Target, a DAC domain-containing protein from Gammaproteobacteria: MVPPASQKRAQLAEYYTVENDAESQNRDFPIRLLEQLKRLRSESFSGVGLVFYSHLDELPSTPLGHRTAMKPDLPTSGFEEIACMLAKVSDHGSPWHDGFHMIDMKSQTLTHLSQFLAPPLEVLARLPEDRPNGARQMTALLTSLIPGITYVGVLSTGDEIVVYENGKILARATEKNE

Starting antibody Fv: VH: QVQLVQSGAEVKKPGSSVKVSCKASGGTLSGYPASWVRQAPGQGLEWMGWIDPELDWTNYAQKFQGRVIITADESSNTAYMELNSLKSEDTAVYYCAKRIPEYRGSYYIIDGGELTIWGQGTMVTVSS VL: DIVLTQTPLSLPVSLGDQASISCRSSQSLENNNGTTDFHWYLQKPGQSPKLLIYKVSNRFSGVPDRFSGSGSGTDFTLKISRVEAEDLGVYFCSQSYLGNKLTFGAGTKLELK

Modelled complex:
């Protein structure tokens, strides 16, 4: 019996040539990571934002206030190690749960936790008048417009996964098959 | 094969409103925002706006801000466009359109903003 | 809003001719990652528009290789190497650069002389 997923793949092949190059694999990485985090998260998960960058020269950011908390080992390398770390720190009880976590795409490492992001005000002028609901989604959209930022991903408390690129949605999870 | 099927033609008086429906068949409305595009007779294409129902996020072209309301009902797999305070220059064919997702099993890629699936169009005529 | 200016607005041809359509954007459409959110559509008489070329130069599935797109920054071109009868209709350029706001060029009608 043919599974439903194979029918959906056949439909995709009808419209687009499926690519398996380095750019395709980089494009998939943020949502694969967020899907793994979704599987690993606790019941007290409060949402997460992830910045995937090539450089941070033009994104103002500062650590959120958790000076007295024991700092996790950074940088963290490896897909599963990053996912596990993110699941651990995304628990509402964790001092690191808030803000955005930063991943260097070149080294494929988690380099920063719990960052307050302050995208420059001129970026606001490029946004549509109607904007996404909620501060995390809005910040993610704005940040995806900043030079050096490749992707910004969000996993909400409602299990929605959205990945932004260049001020628009790149990818999201298929919720109907979960 | 995913198709977008729109409601039938309408004739309206100036000052009234129209609500055009767009139902996805052979697939689902979810996965990518639905756009509305109109075309007056003999004229070009004019983007009106879109909705992402999962983010409760709408975006309207400046020209239509305040007159257009775009909504979606995921349970009926249908998007709607309502245009208020109709004028004779609103006489046009109204299309819904969306991008088909690049499906990868448990997730999909919506790279770009190109519109790959278009409804058949709904003629709205505004006359006294 | 990003304005797209197409030239020419009308392009009379004979079957077998080469055809070239230009589109100029009021600002650069190049993203930080080097991609460019610029597309071409064809609307044949009595039909809905259909995607031909996405992201400047990529032919959509089922589009013949006689269609090619090129350009960068603000200047873009669609070429048809040998016009066939099924190519007649109105060609629209479009951009999706600024978030999810889209704009279209005014269209170029490809028609027989």

The site includes helical residues (Y15, R27, D28), the loop around P128–P132, and a stretch from E165 to T174 whose backbone pairs with CDR-H3. Numbering is sequential along each chain; binder residues are marked VH or VL, and all others are the target's. All structures and outcomes here are computed, and none has been tested experimentally.

## Mutant 1: VH W57→D and VL Y54→V

VH W57 rests against R131, P132, L141 and I169 and hydrogen-bonds to the D130 backbone, while framework residue VL Y54 touches Y16. With both replaced, predicted binding is weaker than for the starting design, which remains the running best. No reliable pose emerges. Lost aromatic packing is a plausible cause, though the two effects cannot be separated.

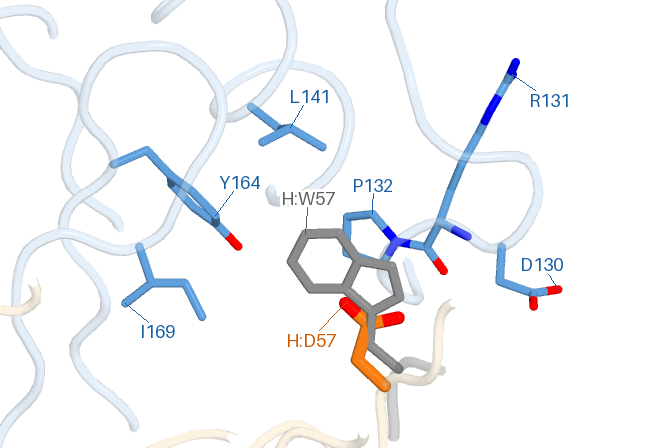
VH W57→D near D130, P132 and I169, overlaid on the earlier pose, with the old side chain gray, the new one orange and target residues blue. Only one of the repeated predictions is pictured each time, with dashes for its possible hydrogen bonds; the text follows the consensus of the predictions, so the two can differ.

## Mutant 2: VL S96→K

In CDR-L3, VL S96 hydrogen-bonds through its backbone to K168. Lysine here is expected to reduce affinity. The complex cannot be modelled with confidence, but a long, positive side chain might crowd or repel K168.

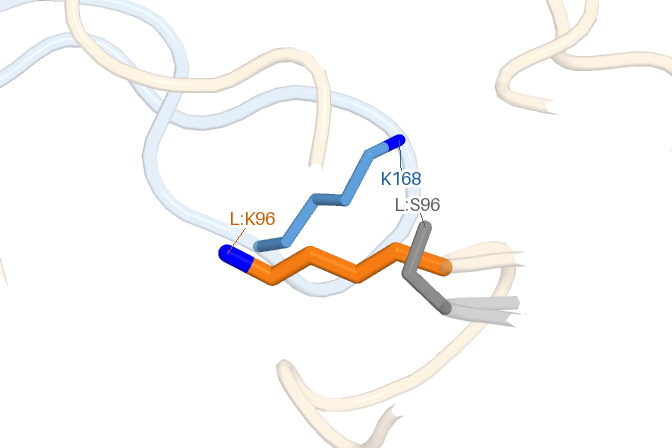
VL S96→K beside K168.

## Mutant 3: VH S106→K

VH S106 ties the CDR-H3 backbone to T174 through hydrogen bonds. Predicted affinity decreases with lysine. The binder's placement becomes uncertain, perhaps because the larger residue disturbs this backbone pairing.

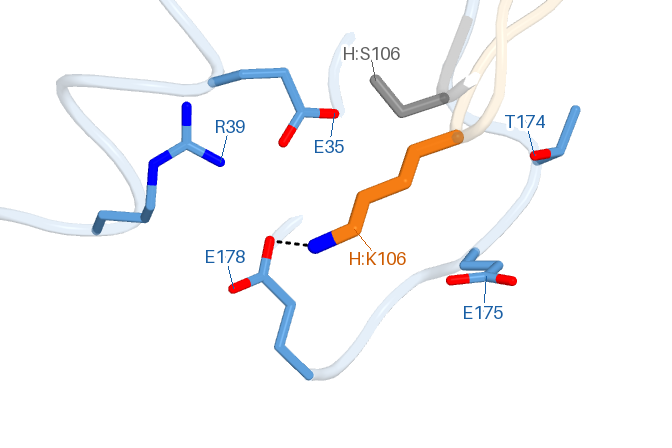
VH S106→K with E35, R39 and T174.

## Mutant 4: VH T58→I and VH S106→G

VH T58 in CDR-H2 only grazes D130, while VH S106 holds T174. Predicted binding is reduced for the pair, and no dependable pose is found. Glycine may loosen the loop, which would fit a preference for serine here, but the isoleucine could also be responsible.

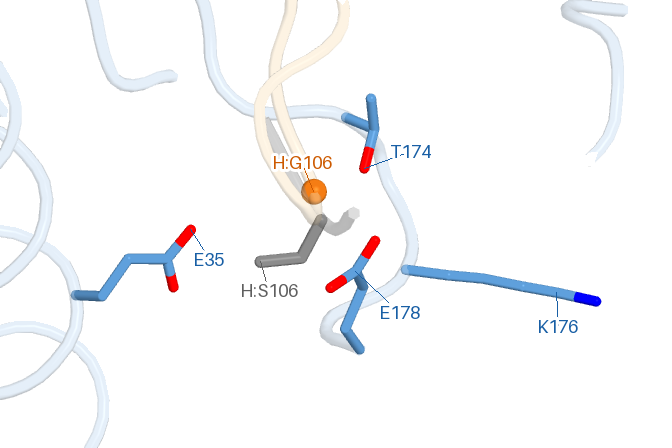
VH S106→G with E35 and T174.

## Mutant 5: VL D37→Y

VL D37 in CDR-L1 forms a salt bridge with K168. With tyrosine, predicted binding is much stronger, and this mutant becomes the running best. VL Y37 and VL N31 both gain hydrogen bonds to E165, although some contacts elsewhere are lost, including the backbone bond from VH D111 to L170. Replacing a negative charge near E165 with a hydrogen-bond donor probably outweighs the lost salt bridge.

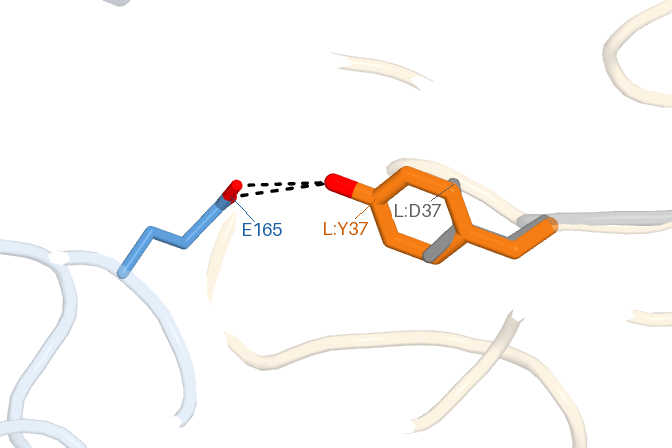
VL D37→Y beside E165, with the old binder overlaid on the new pose.

## Mutant 6: VL T35→S

VL T35, also in CDR-L1, makes marginal contact with E23. Predicted binding is essentially unchanged, so threonine stays. Serine has no persistent target contact, suggesting that this position contributes little.

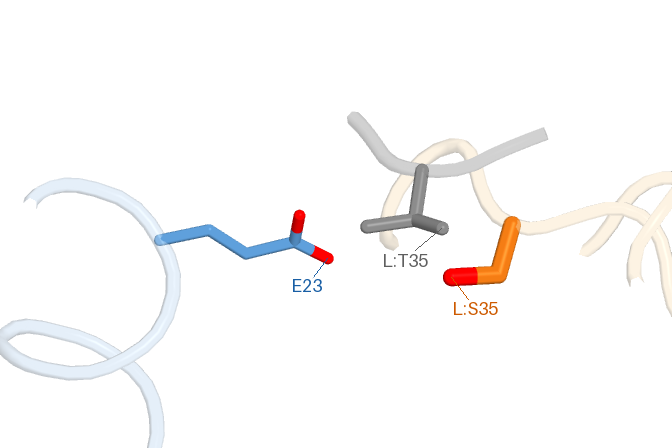
VL T35→S near E23.

## Mutant 7: VH Y107→D

In CDR-H3, VH Y107 lies against D28, I31 and R32, hydrogen-bonding to D28 and R32. The change is expected to reduce affinity and is dropped. Aspartate makes only a backbone hydrogen bond to T174, and VH S106 loses its bonds to E35 and T174. A short acid probably cannot cover the helix as the ring does, and is a poor partner for D28.

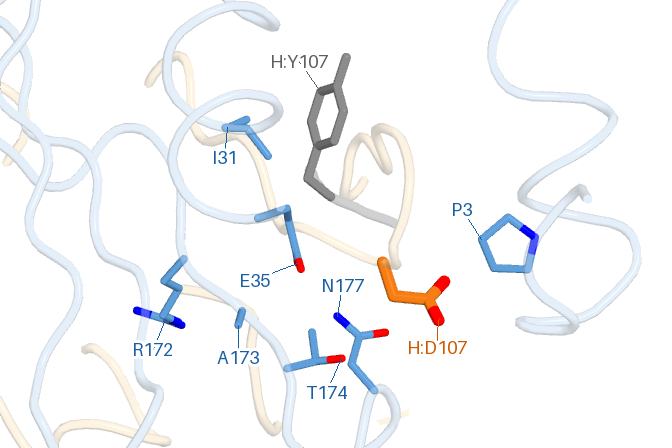
VH Y107→D with I31, E35 and T174.

## Mutant 8: VH Y103→V

VH Y103 in CDR-H3 touches A5, R9 and L12 and hydrogen-bonds to the A5 backbone. Predicted affinity holds about level, and the running best stands. Valine only brushes L12; new hydrogen bonds elsewhere, to D130, T17 and E14, may compensate.

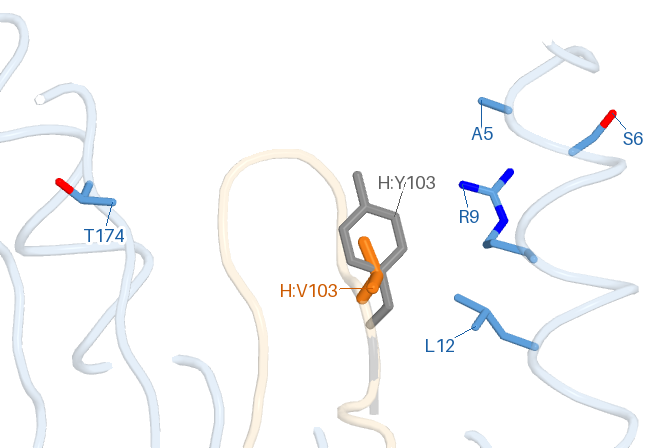
VH Y103→V with A5, R9 and L12.

## Mutant 9: VL N32→V

VL N32 in CDR-L1 contacts I149 and hydrogen-bonds to its backbone. Valine leaves predicted binding much the same and is not retained. It sits against G148 and T150, while VH D111 gains a salt bridge to R27, apparently an even trade for the lost bond.

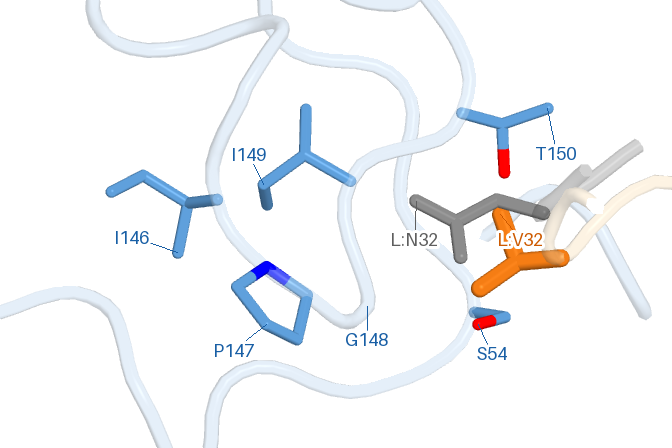
VL N32→V with G148, I149 and T150.

## Mutant 10: VH L55→P

VH L55 in CDR-H2 leans on I169. Predicted affinity increases, and proline joins the running best. It still touches I169, while hydrogen bonds appear from the VH T58 backbone to D130 and from VH Q65 to E129, along with a salt bridge from VH D111 to R27. The local contact does not explain the gain; proline may steady a favorable loop shape.

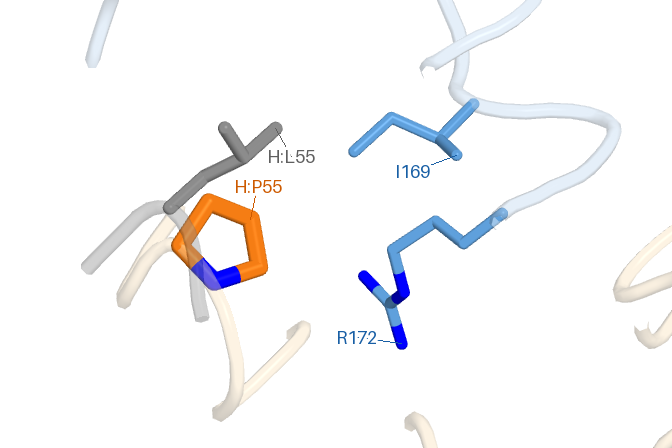
VH L55→P with I169 and R172.

## Mutant 11: VL N31→T and VL N33→S

Both CDR-L1 asparagines hydrogen-bond to E165, and VL N33 also bonds to Y151. Together the changes are expected to enhance affinity, and both are carried forward. Each new residue bonds to and packs against E165, with VL T31 also touching N166 and VL S33 touching Y151. VL Y37 now packs against E165 and K168, although VH P55 leaves I169. The shorter hydroxyl side chains may let the loop sit closer, but neither can be credited alone.

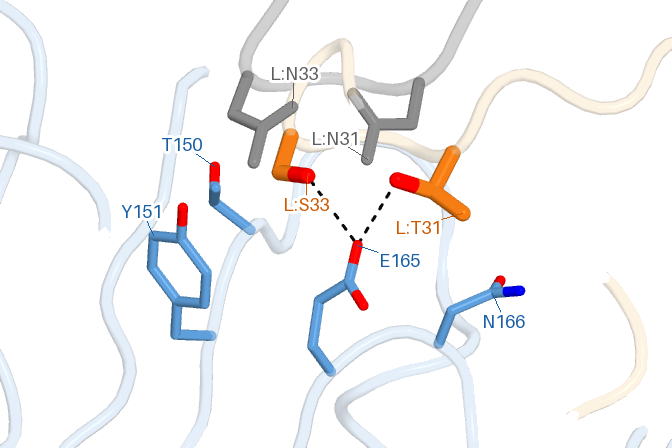
VL N31→T and VL N33→S with Y151, E165 and N166.

## Mutant 12: VH N59→F and VH I109→E

VH N59 in CDR-H2 contacts P128, and VH I109 in CDR-H3 lies against R27. Predicted binding is far weaker, and neither change is kept. Phenylalanine still touches P128. Glutamate contacts L170 and forms a salt bridge with R27, but sits near E19, and VH E102 loses its own bridge to R27. Repulsion and competition for the arginine may be the cause, although the phenylalanine could contribute.

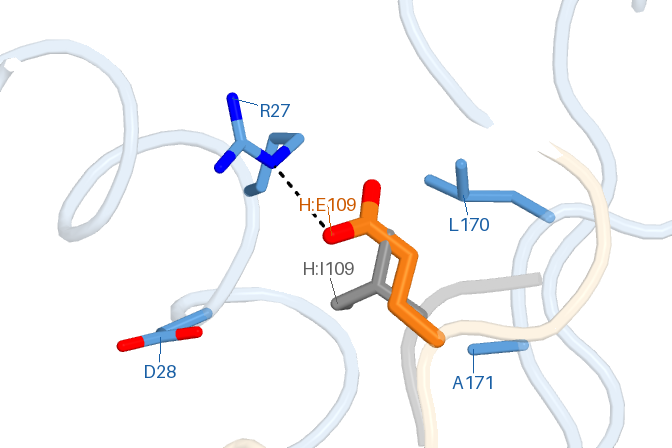
VH I109→E with R27, D28 and L170.

## Mutant 13: VH R99→L

VH R99, at the base of CDR-H3, scarcely reaches Y16. There is no appreciable shift in predicted affinity, and arginine stays. Leucine makes no lasting target contact, and the accompanying losses, between VH Y32 and K8 and between VL Y97 and N166, seem to cost little.

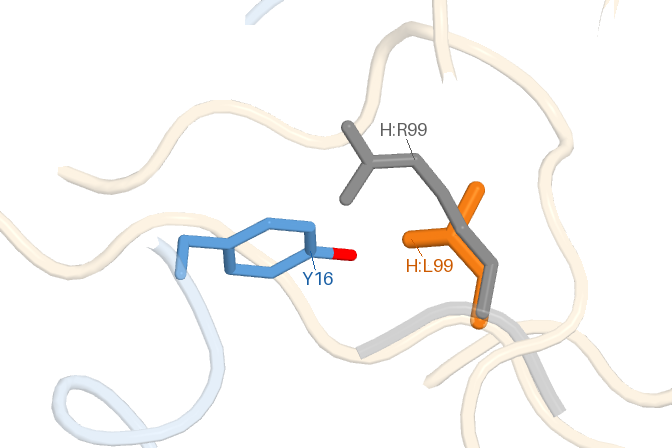
VH R99→L near Y16.

## Mutant 14: VL S61→V

VL S61 in CDR-L2 rests on Y15. Predicted binding is effectively unchanged, leaving the running best in place. Valine makes the same contact, so either small side chain appears adequate.

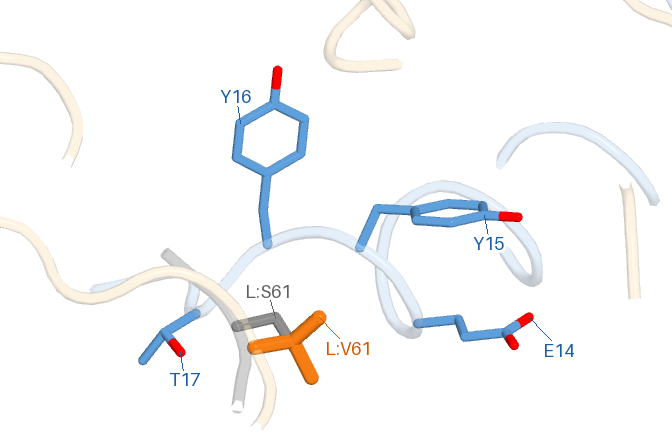
VL S61→V with E14, Y15 and Y16.

## Final design

Mutant 11 is the best overall, combining VH L55→P with VL N31→T, VL N33→S and VL D37→Y. Its interface is modelled with confidence, and its predicted binding is much stronger than the starting design's.

Final sequence: VH: QVQLVQSGAEVKKPGSSVKVSCKASGGTLSGYPASWVRQAPGQGLEWMGWIDPEPDWTNYAQKFQGRVIITADESSNTAYMELNSLKSEDTAVYYCAKRIPEYRGSYYIIDGGELTIWGQGTMVTVSS VL: DIVLTQTPLSLPVSLGDQASISCRSSQSLETNSGTTYFHWYLQKPGQSPKLLIYKVSNRFSGVPDRFSGSGSGTDFTLKISRVEAEDLGVYFCSQSYLGNKLTFGAGTKLELK

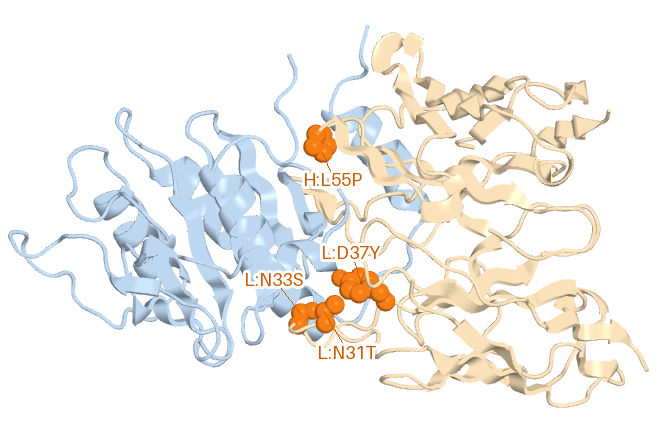
The final complex, with the target pale blue, the binder pale orange and side chains that differ from the start as orange spheres.

The predictions favor neutral hydrogen-bond donors around E165: above all tyrosine at VL 37, supported by the small hydroxyl pair at VL 31 and VL 33. They also favor proline at VH 55 and a CDR-H3 backbone paired with L170, R172 and T174, with serine at VH 106 and tyrosine at VH 107 covering D28, I31 and R32. Aromatics at VH 57 and VL 54 and a hydrophobic residue at VH 109 look worth keeping, although that evidence comes from paired changes.

The predictions disfavor lysine at VL 96 or VH 106, aspartate at VL 37 or VH 107, and possibly acids at VH 57 and VH 109; a salt bridge alone does not ensure a gain. VH 99, VH 103, VL 32, VL 35 and VL 61 tolerate the replacements tried, without predicted benefit.